The starting design was an antibody Fv modelled against a DUF3887 domain-containing protein from Flavobacteriales. The third VH loop lay among aromatic side chains at the centre of the site, the other VH loops faced a glutamate-rich flank, and VL reached a helix and the target's C-terminal strand.

Target sequence: MKTSIKILALMLMMITSCDMNTRLTTTELTEQVQEHILEKWEELYSEEELDEVELKSFILVHKSDNEYSGVLETIEYGEEYSYTVSVIYDGEYFSWEILY

Starting design: VH: EVQLQQSGPELVKPGASVKISCKASGYTFTGAFMNWVKQSHGKNLEWIGLIVPSSGYTRYNQKFKGKATLTVDKSSRTAYMELLSLTSEDSAVYYCARERPSIFGLDVWGAGTTVTVSS VL: DIQMTQTTSSLSASLGDRVTISCRASQDIRNVLHWYQQKPDGTVNLLIFYTSSRASGVPSRFSGSGSGTDYSLTISNLEQEDIATYFCQQTFTYPATFGGGTKLEIK

Predicted starting complex, target first:
């Protein structure tokens, strides 16, 4: 596998190196989860399959402690979809789960 | 309600071909991928391939390349699978199943079409 | 091709039990693992996608977990309607492959 550390981060999720104990802000976490979702699409689907698939927006809200709730909006072959996304982030690793 | 309605059972002779259909309703046909899955009697499920209805792009399990051909008719919202040069090993239940890119799995399945190859 | 193994082909349990069905991949599948329920009448439903995400309408008593090569489906508070065969599927690498199935019966 030649893919960068970001693809390996599903179980690792993300590690910042700027400050050993710096917790990502909600905005920073949103960007990292969004990048991970996009990377997973590219890993699982060919260019022809993704030709008309677009991430329209991803918004994350901190609920409590390690729990975040988000809305992922996509355009998939001309149709708009909206998904609730559950994100768990412990300050070192995150995971995400689409609920629909 | 999203539904995939498959054509009825087929009893065919060895060497013949069969074309089974999967009619979609309750969603925009071109907005999702259509997959086909084989279930042999008493055996595991095998993925045959998928088709992207908007473009006609197909991806096949190499095992079924030359055996199965996937097509769509966008105007009738119907996916088709044609099986060629049938043998007894092709006797199975065949499912169509919808895939949406963001879900990653096959979220809606047809009821299956039984194909019986006998002399 | 990635081989998916469900070593338990048949499982018998009582109503209200917690059961765990295992699925092992021949190589790392990066959590791209889905679970399906096939009822006795042949009806197939997506239960869990991407290791742990419940599909629409799936009761919370169904949960999935795992990583790397080892994955599991847990059914808590077993109900009569849970009589079915359960299949795992990986879609990390084409061709997508399924496990051999685990038939769940109520004793």
């Amino acid at each position: 596998m030649k893919t960068s550390i970001k693809i390996l981060a599903l179980m690792l999720m993300m590690i910042t190196s700027c400050d050993m104990n710096t917790r990502l802000t909600t905005t920073e976490l949103t960007e990292q989860v969004q990048e991970h979702i996009l990377e997973k699409w590219e890993e699982l689907y060919s260019e022809e399959e993704l030709d008309e698939v677009e991430l329209k927006s991803f918004i994350l809200v901190h609920k409590s402690d390690n729990e975040y709730s988000g809305v992922l909006e996509t355009i998939e072959y001309g149709e708009e979809y909206s998904y609730t996304v559950s994100v768990i982030y412990d300050g070192e690793y995150f995971s995400w789960e689409i609920l629909y | 309600e999203v539904q995939l309605q498959q054509s009825g059972p087929e009893l065919v002779k060895p060497g013949a071909s069969v074309k089974i259909s999967c009619k979609a309703s309750g969603y925009t046909f071109t907005g999702a991928f259509m997959n086909w899955v084989k279930q042999s009697h008493g055996k595991n499920l095998e993925w045959i391939g998928l088709i992207v209805p908007s473009s006609g792009y197909t991806r096949y399990n190499q095992k079924f390349k030359g055996k199965a051909t996937l097509t769509v008719d966008k105007s009738s919202r119907t996916a088709y699978m044609e099986l060629l040069s049938l043998t007894s090993e092709d006797s199975a239940v065949y499912y169509c199943a919808r895939e949406r890119p963001s879900i990653f799995g096959l979220d809606v399945w047809g009821a299956g079409t039984t194909v019986t190859v006998s002399s | 091709d990635i081989q998916m193994t469900q070593t338990t082909s048949s499982l018998s349990a009582s109503l209200g039990d917690r059961v765990t069905i295992s699925c092992r991949a021949s190589q790392d599948i990066r959590n791209v693992l889905h679970w399906y329920q096939q009822k006795p009448d042949g009806t197939v439903n997506l239960l869990i996608f991407y290791t742990s995400s419940r599909a629409s309408g799936v009761p919370s008593r169904f949960s999935g977990s795992g990583s790397g090569t080892d994955y599991s489906l847990t059914i808590s508070n077993l109900e009569q309607e849970d009589i079915a065969t359960y299949f795992c599927q990986q879609t990390f690498t084409y061709p997508a492959t399924f496990g051999g199935g685990t038939k769940l019966e109520i004793k």

All structures and outcomes here were computed predictions of binding, not measurements. Residues are numbered sequentially along each chain. Each candidate was built on, and compared with, the best design so far, called the template.

The first candidate carried VH L50K, replacing a leucine that only grazed target E49. It ranked higher and became the template. The lysine lay along E49 and formed a salt bridge with it, so the gain probably came from giving this carboxylate a complementary charge.

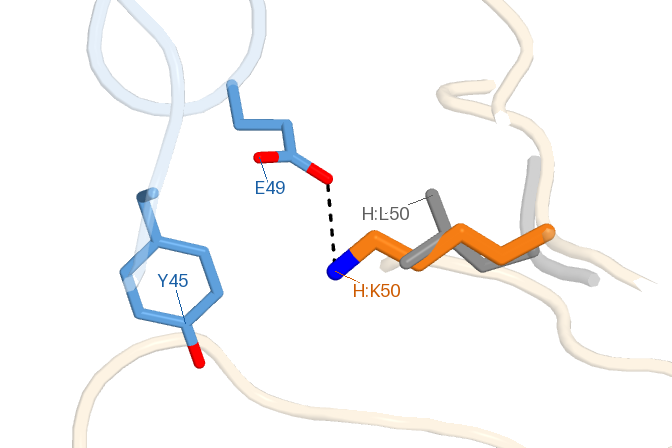
VH L50K near target Y45 and E49, with the old side chain gray, the new one orange and target residues blue. Each close-up shows one of several predicted models, with close polar atoms joined by dashes; some don't hold up in repeat predictions, and the text doesn't count them.

VH V52S was combined with VL F49L and S53R. The valine had touched target E49 and Y77, the phenylalanine rested on target I98 and Y100, and the serine hydrogen-bonded to the I98 backbone. The combination was predicted to be severely damaging. No reliable binding mode emerged, leaving the cause unresolved.

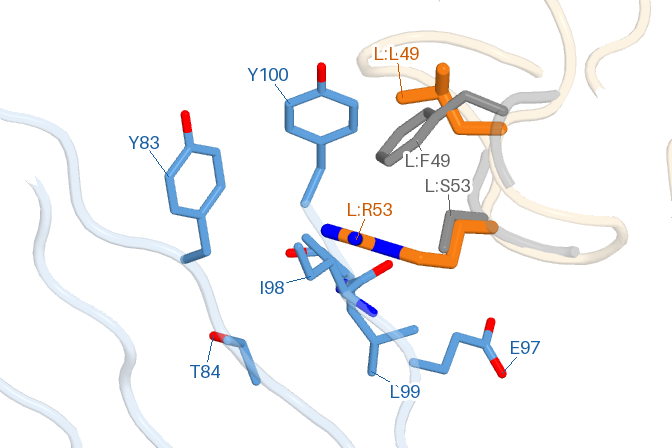
VL S53R and F49L laid onto the template's pose, near target E97, I98 and Y100.

Next came VH G31S, where glycine had skimmed target E76 and Y77, with VL Y50D, where tyrosine had leaned on target W96. This candidate was expected to be a much stronger binder, and both substitutions entered the template. The serine met target E79 and hydrogen-bonded to Y81, while the aspartate formed a salt bridge with target K40. Either new polar pairing could have contributed.

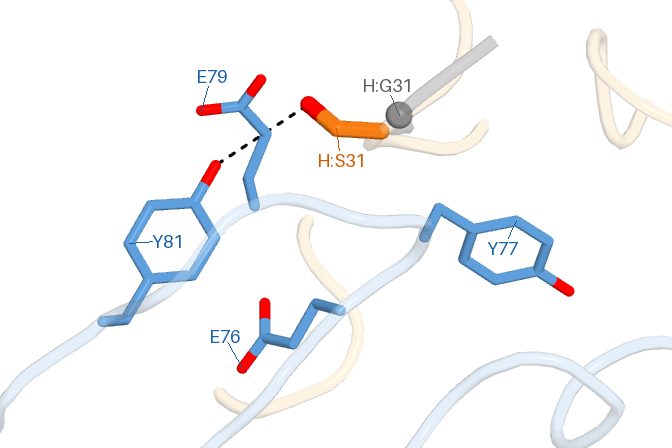
VH G31S near target E76, Y77, E79 and Y81.

VH F33H, S54N and Y57F were tried together. F33 had contacted target Y45, E49 and Y77; S54 touched Y77; and VH Y57 lay against target E48 and E49, hydrogen-bonding to S46. The set was predicted to be tolerated, without improving on the template. Packing persisted, and the histidine gained a hydrogen bond to target Y77 while the one to S46 disappeared. Keeping both rings may have preserved the fit.

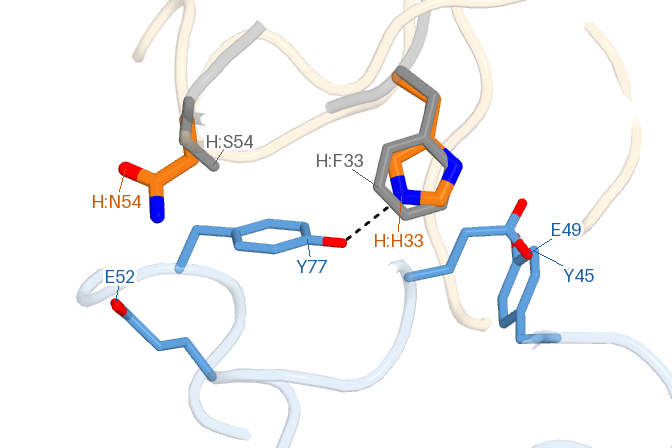
VH F33H and S54N near target Y45, E49, E52 and Y77.

VH S102A removed a hydroxyl that had bonded to target E76, from a residue also touching target Y83. The ranking hardly moved, and the template stood. Alanine still reached Y83, suggesting that the hydrogen bond added little.

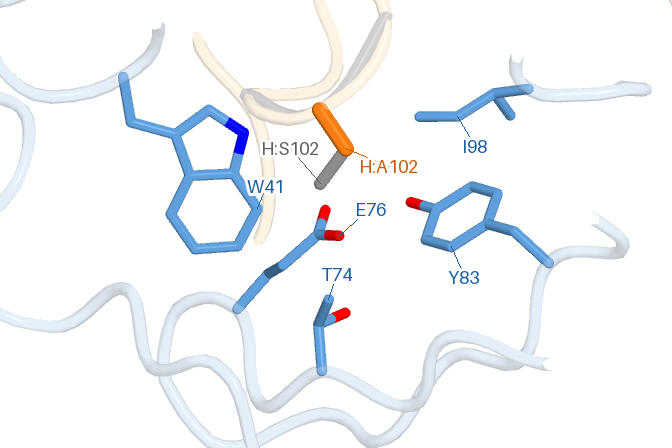
VH S102A near target W41, E76 and Y83.

Another candidate joined VH Y57E to VL S56G and F92L. The tyrosine had engaged target S46, E48 and E49, the serine target Y100, and the phenylalanine target E43 and L44. It ranked far lower. The new glutamate sat close to target E48, VH R59 lost its salt bridge to target E49, and both smaller VL residues made only faint contact. Charge repulsion and lost packing were both plausible causes.

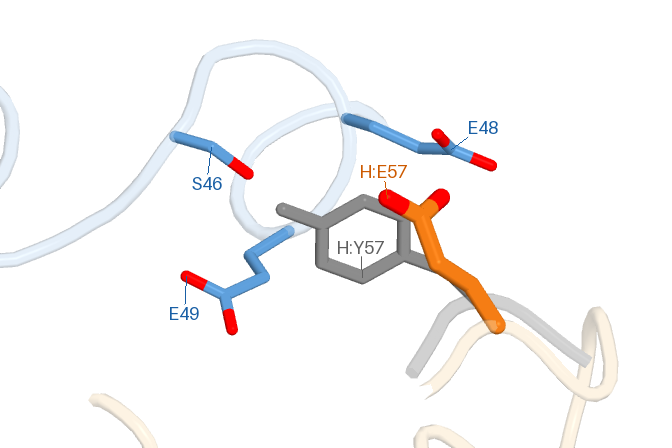
VH Y57E near target S46, E48 and E49.

VH R59K exchanged an arginine salt-bridged to target E49 for lysine. The substitution was predicted to be neutral and was not kept. The lysine found no lasting partner, but VL Y94 gained a hydrogen bond to E49. With VH K50 also present, a second bridge was apparently dispensable.

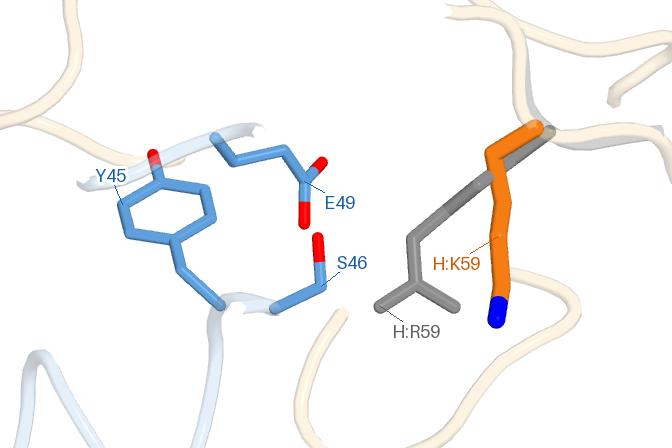
VH R59K near target Y45, S46 and E49.

VH S102N was paired with VL S52P. The serines had hydrogen-bonded to target E76 and E97, respectively. The pair ranked level with the template, which was retained. Asparagine bonded to target W41 instead and stayed against Y83, while proline scarcely reached E97. Neither original bond seemed essential.

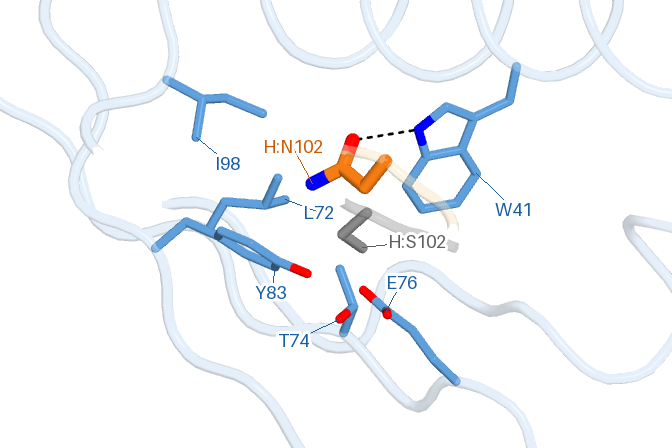
VH S102N near target W41, E76 and Y83.

VH F104P replaced a ring nestled among target K40, W41, L44 and Y45. It was predicted to be tolerated, though without benefit, and was set aside. Proline merely brushed K40 and Y45; the contacts did not explain why losing so much packing cost so little.

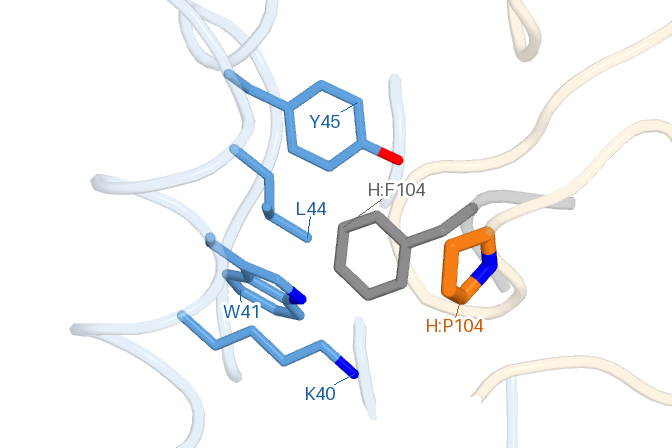
VH F104P near target K40, W41, L44 and Y45.

VH Y57S was tested with VL S53Y and F92Y. The VH tyrosine had contacted target S46, E48 and E49; VL S53 had grazed target E97 and I98; and VL F92 had rested on target E43 and L44. Together they were predicted to destabilize the complex greatly. The new VL tyrosines both made contact, but VH S57 lost hold of the target. Removing that ring was a likely cause, although VL F92 had changed in both candidates that lacked it.

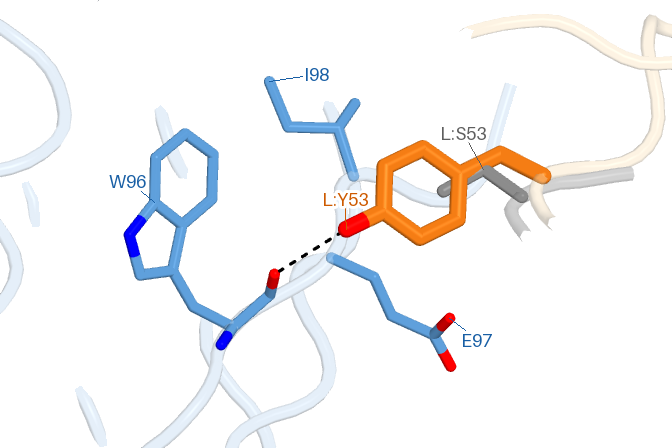
VL S53Y near target W96, E97 and I98.

VH R100V accompanied VL A55Y. The arginine had formed a salt bridge with target E76, lain against Y81 and Y83, and hydrogen-bonded to Y83 and Y100; the alanine was barely within reach of target Y100. A much weaker binder was expected, and the model found no dependable pose. Valine could supply neither arginine's charge nor its reach, though the added VL bulk might also have interfered.

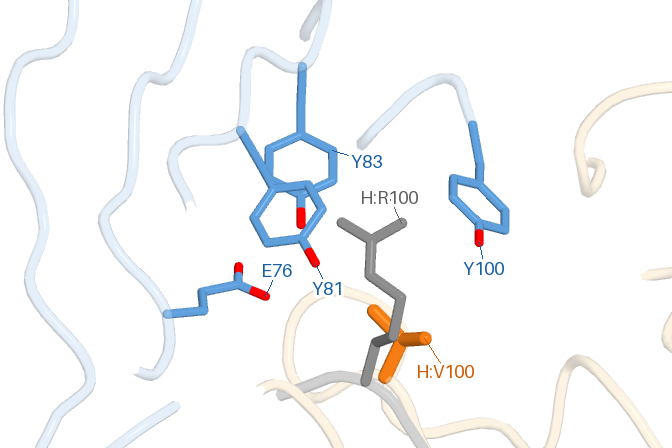
VH R100V laid onto the template's pose, near target E76, Y81, Y83 and Y100.

VH V52I and I103V were combined with VL F49I. The original residues had touched target Y77, Y83 and Y100, and I98 and Y100, respectively. This set was predicted to be advantageous and became the template. VH I52 reached target E49 as well as Y77, while both smaller residues retained contact with target Y100. New hydrogen bonds linked the VH S102 backbone to target Y100 and VL S53 to target E97. The hydrophobic surfaces may have fitted more closely, but no substitution could be credited alone.

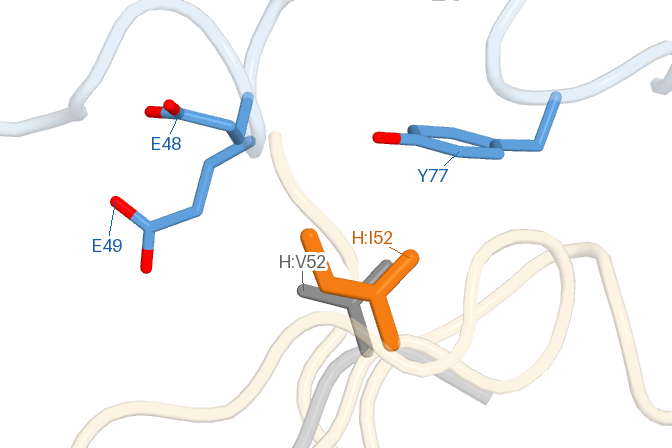
VH V52I near target E48, E49 and Y77.

VH T30L and K50N altered a threonine at the fringe of target Y77 and the lysine bridging to target E49. The candidate ranked lower. Leucine remained peripheral, asparagine offered E49 only a hydrogen bond, and acidic VH E99 now lay near that carboxylate. Loss of the positive charge was the likelier explanation, consistent with lysine's earlier advantage over leucine.

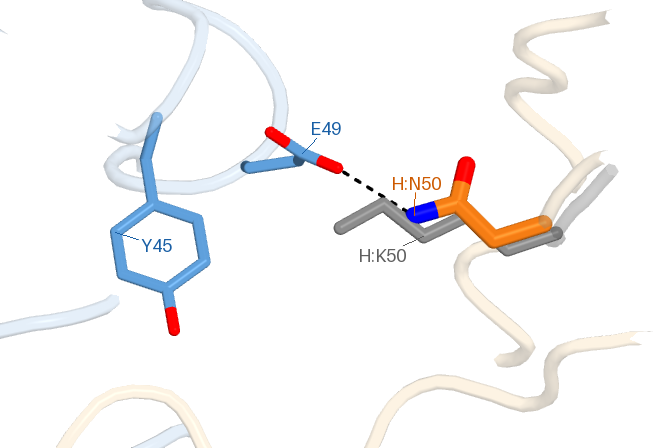
VH K50N near target Y45 and E49.

VH Y57W enlarged a ring that, in this template, rested on target E48. Predicted binding was essentially unchanged, so tyrosine stayed. Tryptophan spread across target S46, E48 and E49, supporting the inference that an aromatic face mattered more here than its exact size.

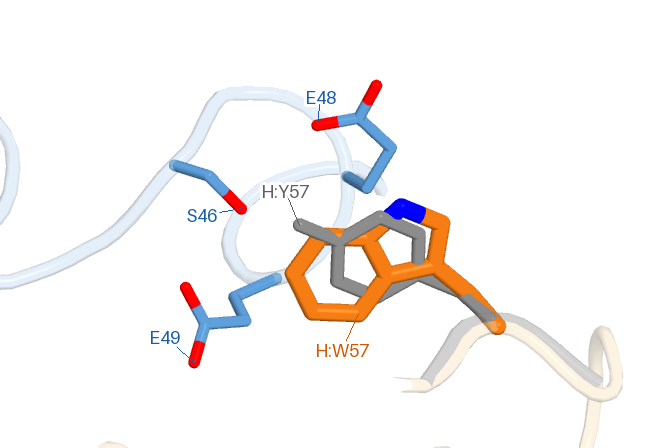
VH Y57W near target S46, E48 and E49.

VH I52T, R100V and F104W were introduced together. The isoleucine had contacted target E49 and Y77, the arginine E76, Y81 and Y83, and the phenylalanine K40, W41, L44 and Y45. The trio was predicted to be highly damaging, and its placement was uncertain. Losing the arginine was again suspect, but the more polar threonine or bulkier tryptophan could have shared responsibility.

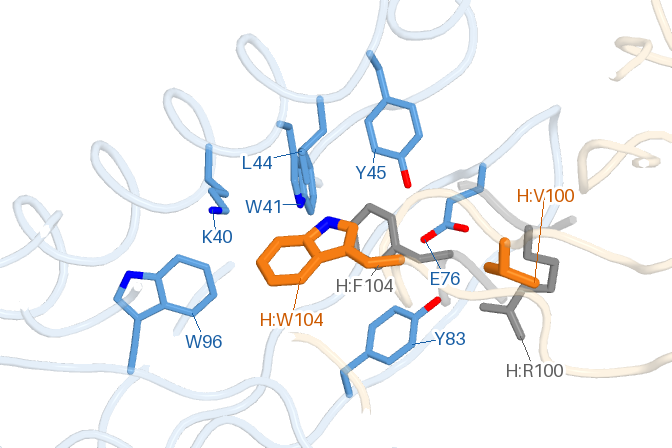
VH F104W and R100V near target K40, W41, L44, Y45, E76 and Y83.

VH S31A and R100S changed the serine touching target E79 and the arginine engaging target E76, Y81 and Y83. This candidate ranked far below the template and could not be placed with confidence. Every candidate lacking VH R100 had fared this way, strongly suggesting an anchoring role, although it was never replaced alone.

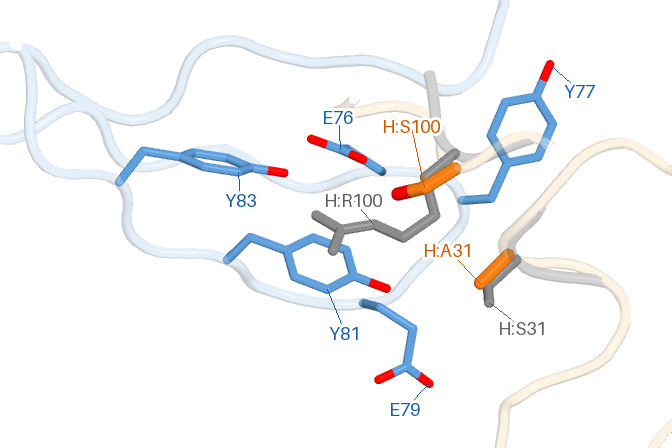
VH S31A and R100S laid onto the template's pose, near target E76, E79, Y81 and Y83.

The best design overall carried VH G31S, L50K, V52I and I103V with VL F49I and Y50D. It ranked far higher than the starting design, and its interface was modelled with confidence.

Final design: VH: EVQLQQSGPELVKPGASVKISCKASGYTFTSAFMNWVKQSHGKNLEWIGKIIPSSGYTRYNQKFKGKATLTVDKSSRTAYMELLSLTSEDSAVYYCARERPSVFGLDVWGAGTTVTVSS VL: DIQMTQTTSSLSASLGDRVTISCRASQDIRNVLHWYQQKPDGTVNLLIIDTSSRASGVPSRFSGSGSGTDYSLTISNLEQEDIATYFCQQTFTYPATFGGGTKLEIK

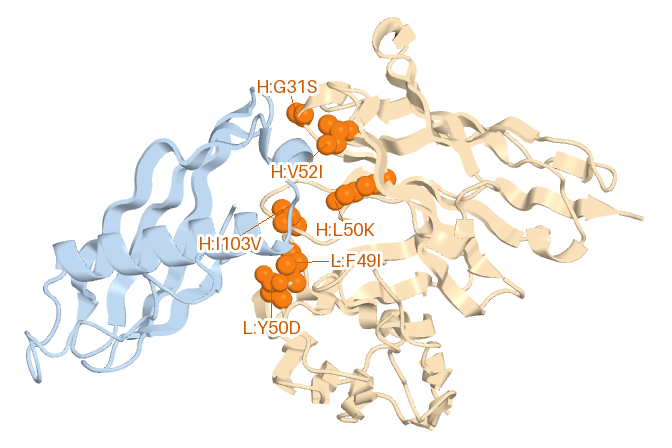
The final complex, with the target pale blue, the binder pale orange and side chains differing from the start as orange spheres.

For this target, the predictions favored complementary charges set among aromatic and hydrophobic contacts. The interface appeared to rest on arginine at VH 100, against target E76, Y81 and Y83; lysine at VH 50, against target E49; and an aromatic ring at VH 57, over target E48. Aspartate at VL 50, facing target K40, and serine at VH 31, beside target E79, were favored as a pair. So, as a group, were branched hydrophobic residues at VH 52, against target Y77, and at VH 103 and VL 49, against target Y100. VH 59, 102 and 104 each accepted some change despite their contacts. The predictions argued against short, uncharged replacements for VH R100 or K50 and against small or acidic residues at VH 57, with the caution that those losses all arose alongside other substitutions.